Biochemist: The site includes the histidine on which HPr carries a phosphoryl group. Our target is this phosphocarrier protein from Paenibacillus, and the binder is a 91-residue minibinder.

Target sequence: MQKTFKITSEDGIHARPATALVNTANKFKSEVFAESGGRKVTMKSILGVLSFGLEPGDTITFLASGEDEAEVMAALEDIMVKEGLGDLHE

Starting binder: SAIEELLSVAKELAKLDPRRFRAQAYLAEYLVEAFAAIAAGKGDVGAKRIESALILDYMESSFTREFPSASPEEQRLIREALRLVREIKNQ

Modelled complex:
């Protein structure tokens, strides 16, 4: 399962929202990856997520695989929207 | 403190060239909060120490990689950032 978001936040996915995303991904059993600009990192590690250095207008794709993949994807999407980080970008 | 100085330098670099240095500013921001949590004994201090060490190694490697192609002003800031990273790693 995957979903792509377009970053809208001027501050990008900086330390605080990145921590929220990583902590959320770690609550689920599914493998969760993020992909942007041809690089793929685990969403369960703060270093990988912060290393993207995303700017407004960039895209990020979340990839979830496992028995709870729909639940973790919904939780990550909720954070993206609530924190004003980005919008779903099919 | 050295970590707060590192954040300041990383932010200045990110203003000059966000594409190249925005990630460094985010990582430095995380380190400030992680070191505050470690000092306060909050959360999994051991895991935060290990993760912070990995982040510092990554920042050092990344600054070193960017240095040859950076402008003179950016190079001065990268030298300061590298000095600070190394100082923090020795604490």
């Amino acid at each position: 399962m995957q979903k792509t978001f377009k970053i809208t936040s001027e501050d990008g996915i900086h330390a605080r929202p990145a921590t929220a995303l990583v902590n959320t991904a770690n609550k689920f059993k599914s493998e969760v990856f993020a992909e942007s600009g041809g690089r793929k990192v685990t969403m369960k590690s703060i270093l990988g997520v912060l290393s993207f250095g995303l700017e407004p207008g960039d895209t990020i794709t979340f990839l979830a695989s496992g028995e709870d993949e729909a639940e973790v994807m919904a939780a990550l999407e909720d954070i993206m929207v609530k924190e004003g980080l980005g919008d779903l970008h099919e | 403190s050295a970590i707060e100085e590192l954040l300041s330098v990383a932010k200045e670099l990110a203003k000059l060239d966000p594409r190249r240095f925005r990630a460094q500013a985010y990582l430095a921001e995380y380190l400030v909060e992680a070191f505050a949590a470690i000092a306060a004994g909050k959360g999994d201090v051991g895991a935060k120490r290990i993760e912070s060490a990995l982040i510092l190694d990554y920042m050092e490697s990344s600054f070193t990689r960017e240095f040859p192609s950076a402008s003179p002003e950016e190079q001065r800031l990268i030298r300061e950032a590298l000095r600070l990273v190394r100082e923090i790693k020795n604490q």

How do they meet?

Structural biologist: Every structure and outcome here is a computed prediction, with nothing measured in an assay. The binder's second helix runs past that histidine, His14, reaching the target's Arg16 at one end and its acidic Glu55 and Asp58 at the other. Together with the third helix, it also covers a hydrophobic patch formed by the target's Ile46, Leu47 and Leu50. Each trial alters the binder and is compared with the baseline, the best design so far.

Biochemist: What does Ala23→Asn do, in the second helix?

Structural biologist: It ranks far worse. Alanine rests against the target's Ser51. Asparagine keeps that contact and adds a hydrogen bond to the serine's backbone, but binder Arg19 loses its backbone hydrogen bond with target Glu55 and its salt bridge to Asp58. The larger side chain may displace this end of the helix.

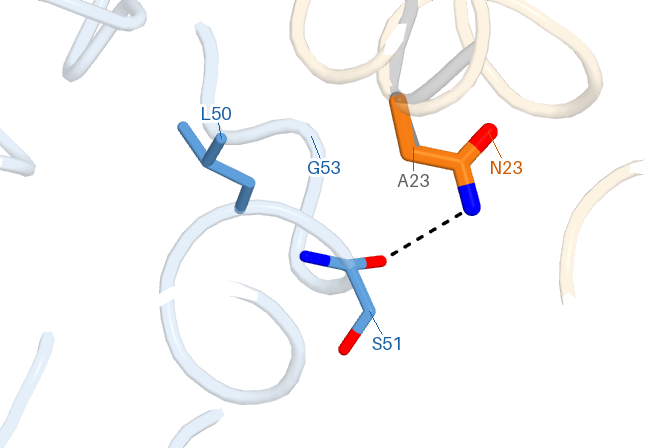
Ala23→Asn, with the old side chain in gray, the new one in orange and target Leu50, Ser51 and Gly53 in blue. Each close-up shows one of several predicted models, with close polar atoms joined by dashes; the description keeps to bonds found in a majority of the models.

Biochemist: And Glu29→Lys, further along that helix?

Structural biologist: That is predicted to impair binding severely. Glutamate lies against target Ala15 and hydrogen-bonds to its backbone, whereas the lysine variant has no reliable placement on the target. A carboxylate can accept a hydrogen bond from a backbone amide and lysine cannot, which may be the reason.

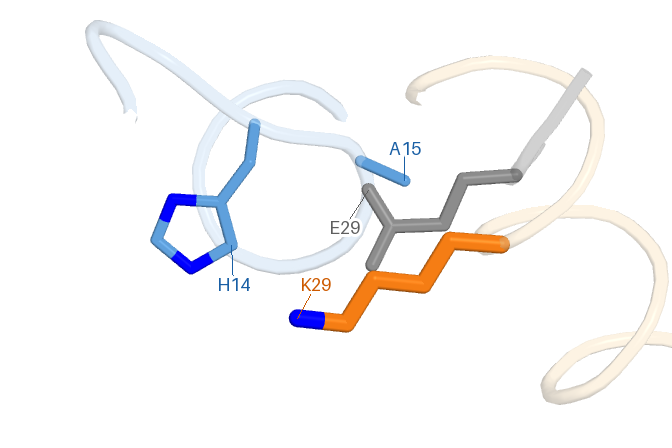
Glu29→Lys beside target His14 and Ala15.

Biochemist: How does Arg22→Leu fare?

Structural biologist: It ranks worse. Arginine hydrogen-bonds to the backbone of target Glu10 and touches Gly53 and Glu55, while leucine keeps only Gly53. Binder Arg19 again loses its backbone bond with target Glu55 and its bridge to Asp58. Spanning these loops seems to take a long, polar side chain.

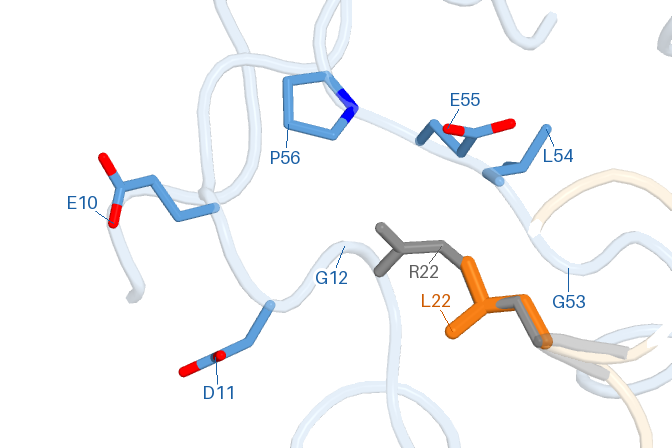
Arg22→Leu among target Glu10, Gly53, Glu55 and their neighbours.

Biochemist: What about Ile55→Met, in the third helix?

Structural biologist: The substitution is predicted to diminish binding. Isoleucine sits against target Leu47, and methionine reaches Ile46 as well, so the contacts do not explain the decline.

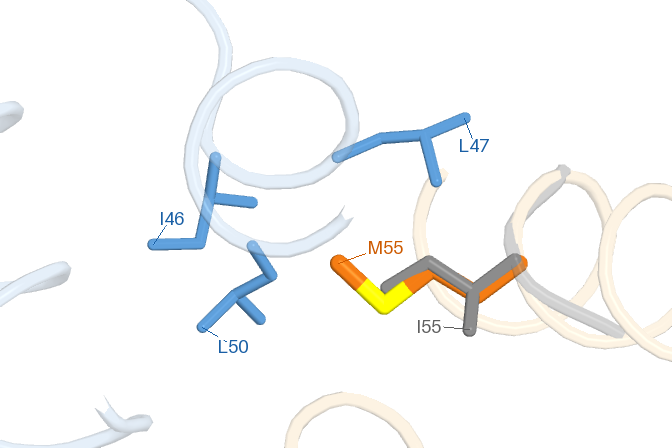
Ile55→Met with target Ile46, Leu47 and Leu50.

Biochemist: Back at position 29, what comes of Glu29→His?

Structural biologist: It ranks worse than the baseline. Histidine still touches target Ala15 but lacks the hydrogen bond to its backbone, and binder Arg19 loses its salt bridge to target Glu55. Filling the space is apparently not enough.

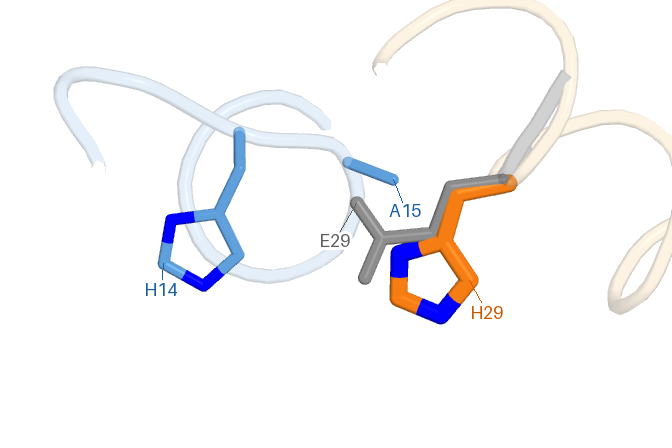
Glu29→His next to target His14 and Ala15.

Biochemist: Suppose Arg19→Lys and Arg22→Glu come together?

Structural biologist: The pair ranks far worse. The arginines supply salt bridges to target Glu55 and Asp58 and a hydrogen bond to the Glu10 backbone, and the variant yields no trustworthy complex. A glutamate facing this acidic region is plausibly repelled, though the two substitutions' effects cannot be separated.

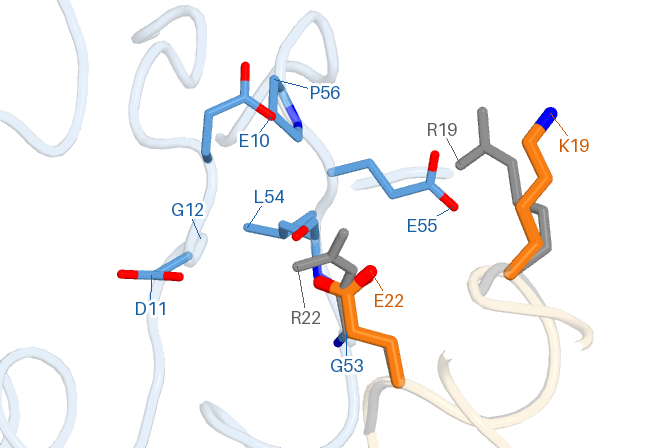
Arg19→Lys and Arg22→Glu, overlaid on the baseline pose near target Glu10, Asp11 and Glu55.

Biochemist: What happens with Tyr30→Ile?

Structural biologist: Predicted binding is greatly impaired. From the second helix, tyrosine covers target Ile46 and Leu50, and with isoleucine the binder's position becomes uncertain. Though hydrophobic, the shorter, branched side chain probably cannot match the ring's reach.

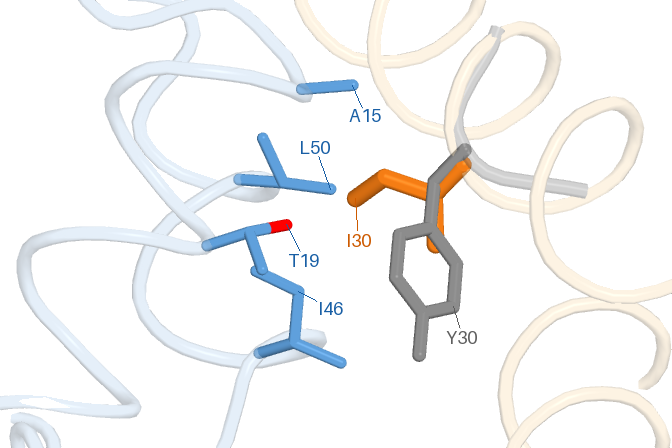
Tyr30→Ile, overlaid on the baseline pose with target Ala15, Thr19, Ile46 and Leu50.

Biochemist: And Glu29→Met?

Structural biologist: It ranks far worse, and no dependable pose emerges. Methionine is a poor substitute for glutamate as a hydrogen-bond acceptor at the target's Ala15 backbone. Taken with lysine and histidine, this suggests that the carboxylate itself matters.

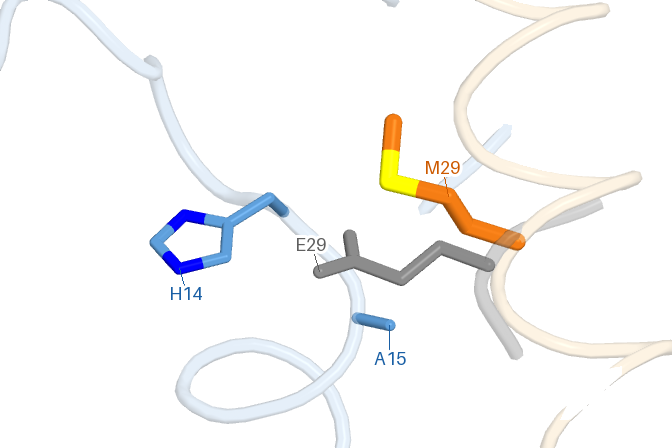
Glu29→Met alongside target His14 and Ala15.

Biochemist: Where does Arg19→Val land?

Structural biologist: It ranks worse. Arginine pairs with target Glu55 and Asp58, while valine only grazes Glu55. The likely cost is the lost charge pairing at the edge of the interface.

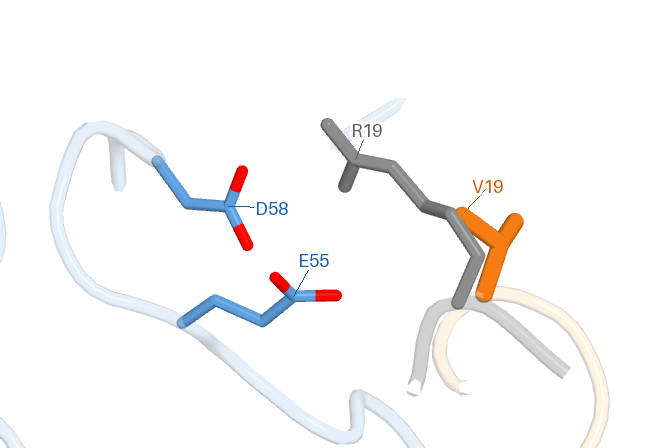
Arg19→Val with target Glu55 and Asp58.

Biochemist: What is the outcome for Ala23→His?

Structural biologist: It is predicted to impair binding. Histidine touches target Ser51 just as alanine does, so the contacts offer no clear cause. Crowding is possible, although histidine costs less than the smaller asparagine.

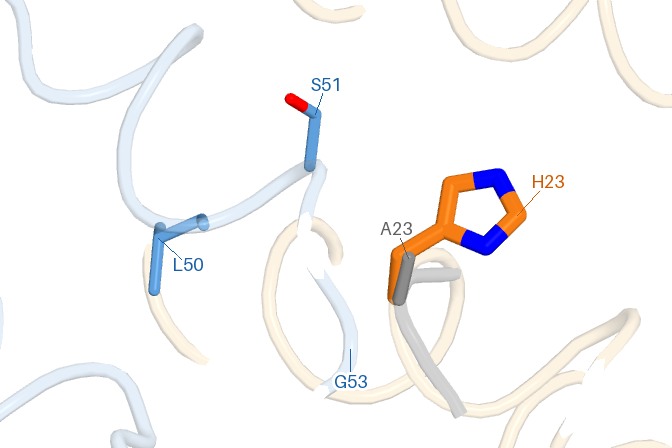
Ala23→His near target Leu50, Ser51 and Gly53.

Biochemist: How about Tyr30→Gln with Ile55→Arg?

Structural biologist: Together they rank far worse. The original residues cover target Ile46, Leu47 and Leu50, and the variant cannot be placed with confidence. Burying polar and charged groups against that patch is probably costly, but this trial isolates neither substitution.

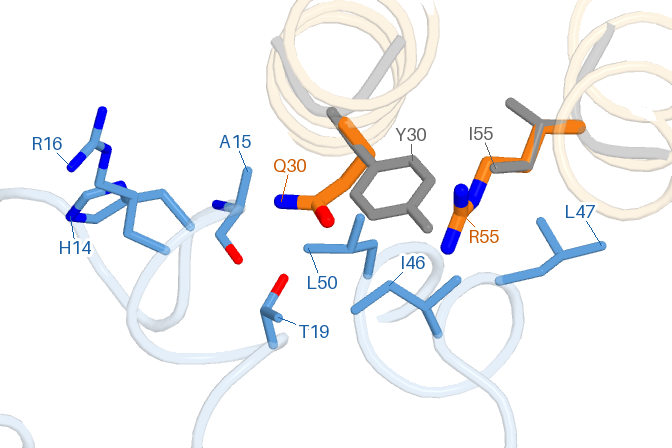
Tyr30→Gln and Ile55→Arg, overlaid on the baseline pose around target Ile46, Leu47 and Leu50.

Biochemist: And Leu27→Ile with Ile55→Tyr?

Structural biologist: That combination is predicted to diminish binding sharply. In the baseline, binder Leu27 meets target Leu47 and Leu50, and binder Ile55 shares Leu47. The variant has no convincing bound arrangement. Shape may matter here as well as hydrophobicity, with the new branching, the bulky ring or both responsible.

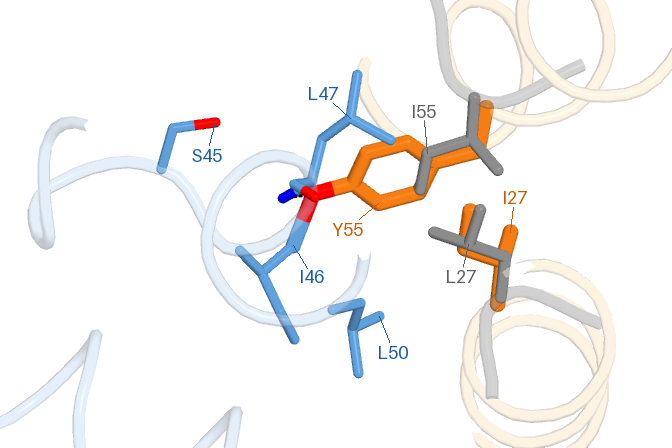
Leu27→Ile and Ile55→Tyr with target Ser45, Ile46, Leu47 and Leu50.

Biochemist: What does Leu27→Met give?

Structural biologist: It ranks better and becomes the baseline. Methionine keeps leucine's contacts with target Leu47 and Leu50 and extends to Ser51, although binder Tyr26 no longer touches target Leu50. A flexible, unbranched chain may follow this helical surface more closely.

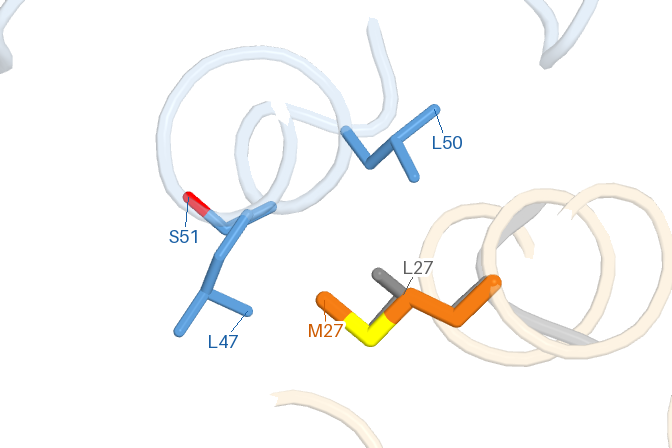
Leu27→Met beside target Leu47, Leu50 and Ser51.

Biochemist: From there, what about Met27→Glu with Tyr58→Leu?

Structural biologist: This trial ranks far worse. Methionine lies on target Leu47, Leu50 and Ser51, and the tyrosine, from the third helix, on Leu47 and Ser51. With both replaced, the complex is no longer reliably modelled. A charge on the hydrophobic patch is a likely cause, but losing the ring may contribute.

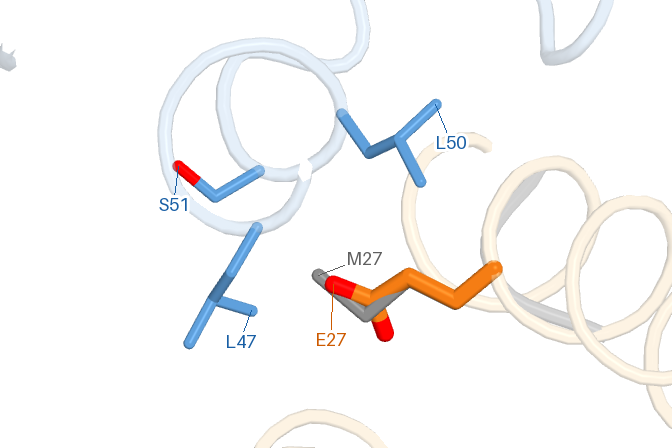
Met27→Glu, overlaid on the baseline pose beside target Leu47, Leu50 and Ser51.

Biochemist: What is the effect of Glu33→Leu, in the second helix?

Structural biologist: It is predicted to improve binding, and it is carried forward. Glutamate forms a salt bridge with target Arg16, whereas leucine packs against that residue. Binder Tyr26 also gains a hydrogen bond to the target's Leu54 backbone, and binder Glu29 gains one to target His14. Exposed salt bridges often contribute little, so the packing and these new bonds may outweigh the loss.

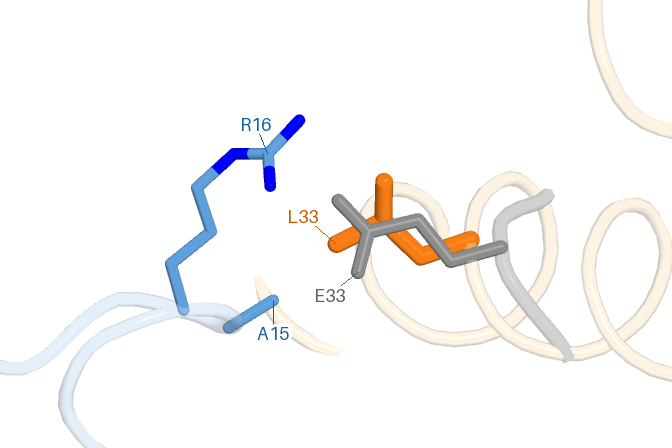
Glu33→Leu with target Ala15 and Arg16.

Biochemist: And Glu51→Trp together with Ala81→Ser?

Structural biologist: They are predicted to boost binding, and both join the baseline. Glutamate, in the third helix, hydrogen-bonds to target Ser45 and touches Ile46, while tryptophan spreads across Ser45, Ile46 and Leu47. Binder Arg19 picks up packing against target Glu55, and binder Tyr58 loses touch with target Ser51. Position 81, in the fourth helix, makes no lasting target contact either way. Tryptophan is therefore the likelier contributor, but no variant separates them.

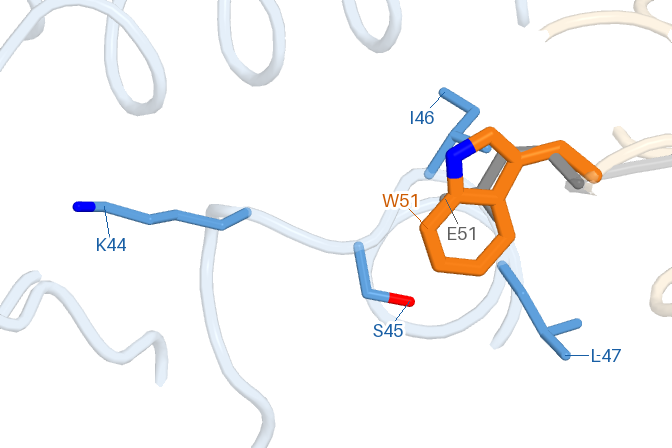
Glu51→Trp near target Lys44, Ser45, Ile46 and Leu47.

Biochemist: How does Tyr26→Leu compare?

Structural biologist: It ranks far worse. Tyrosine hydrogen-bonds to the backbones of target Asp11 and Leu54 and nestles against Ile13, His14 and Gly53. Leucine retains only His14. Binder Glu29 also loses its hold on target His14, as binder Leu33 does on target Arg16. The ring and its hydroxyl appear to anchor the second helix between the target's loops.

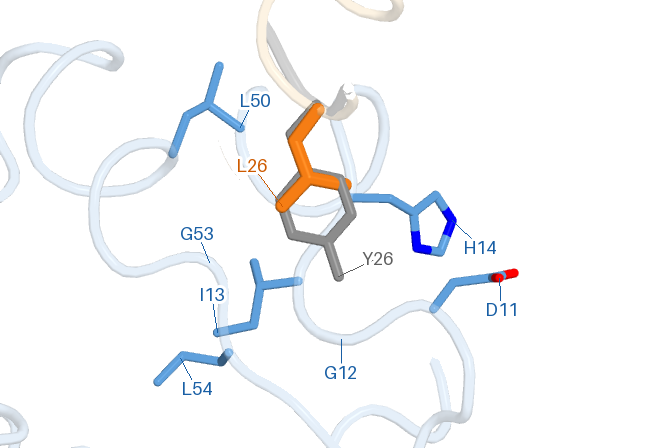
Tyr26→Leu among target Asp11, Ile13, His14, Gly53 and Leu54.

Biochemist: What about Ala23→Leu with Glu29→Arg?

Structural biologist: Predicted binding is much diminished. Alanine's contact with target Ser51 and glutamate's hydrogen bonds to His14 and Ala15 give way to an uncertain pose. Each position has proved sensitive on its own, so either substitution could be responsible.

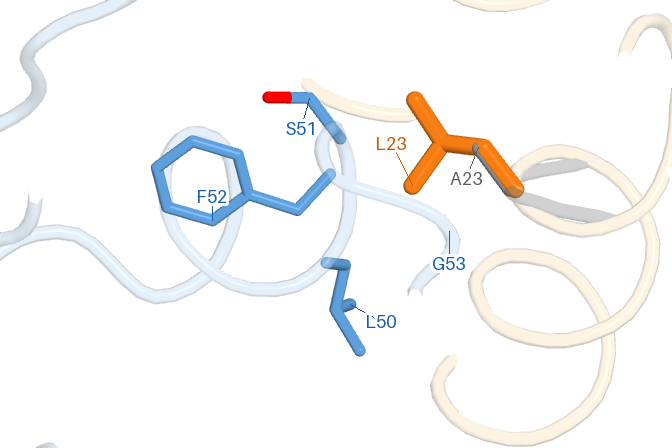
Ala23→Leu, overlaid on the baseline pose by target Leu50, Ser51, Phe52 and Gly53.

Biochemist: And Ala23→Ile?

Structural biologist: It ranks far worse than the baseline. Isoleucine touches target Gly53 in addition to Ser51, but binder Arg19 loses its bridge to target Asp58, and binder Arg22 comes off target Glu55. As with asparagine, an extra local contact seems to come at the neighbours' expense.

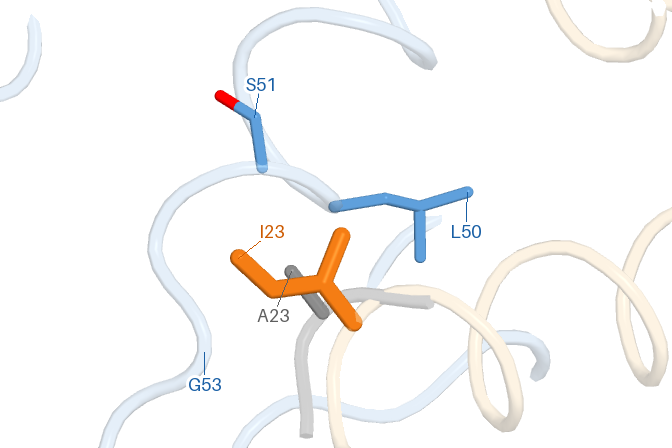
Ala23→Ile with target Leu50, Ser51 and Gly53.

Biochemist: Which design is best overall?

Structural biologist: The one carrying Leu27→Met, Glu33→Leu, Glu51→Trp and Ala81→Ser. It ranks far better than the start, and its interface is predicted with confidence.

Final binder: SAIEELLSVAKELAKLDPRRFRAQAYMAEYLVLAFAAIAAGKGDVGAKRIWSALILDYMESSFTREFPSASPEEQRLIRESLRLVREIKNQ

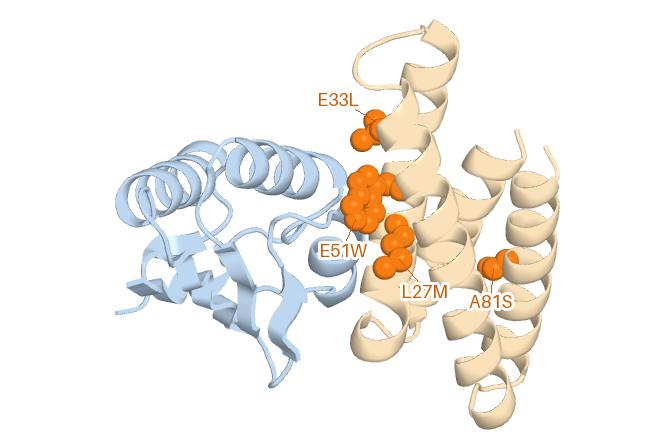
The whole final complex, with the target in pale blue, the binder in pale orange and side chains that differ from the start as orange spheres.

Biochemist: So what does this target want from a binder?

Structural biologist: Around the target's loops, the predictions favor specific polar contacts. Binder Tyr26 bonds to the backbone of target Asp11 and Leu54, and binder Glu29 offers a carboxylate to target His14 and Ala15. The binder's Arg19 and Arg22 bring long, positive side chains to the acidic edge, while position 23 does best as a small alanine against target Ser51.

Over the target's Ile46, Leu47 and Leu50, they favor well-fitted hydrophobic and aromatic cover from the binder's Met27, Tyr30 and Ile55, with Trp51 and Tyr58 supported only by paired substitutions. Facing target Arg16, leucine at position 33 is preferred to glutamate.

They argue against enlarging Ala23, replacing Glu29 or either arginine, removing the rings at 26 and 30, or putting charge on the hydrophobic patch. An added contact is no guarantee of better predicted binding, especially when neighbouring residues lose theirs.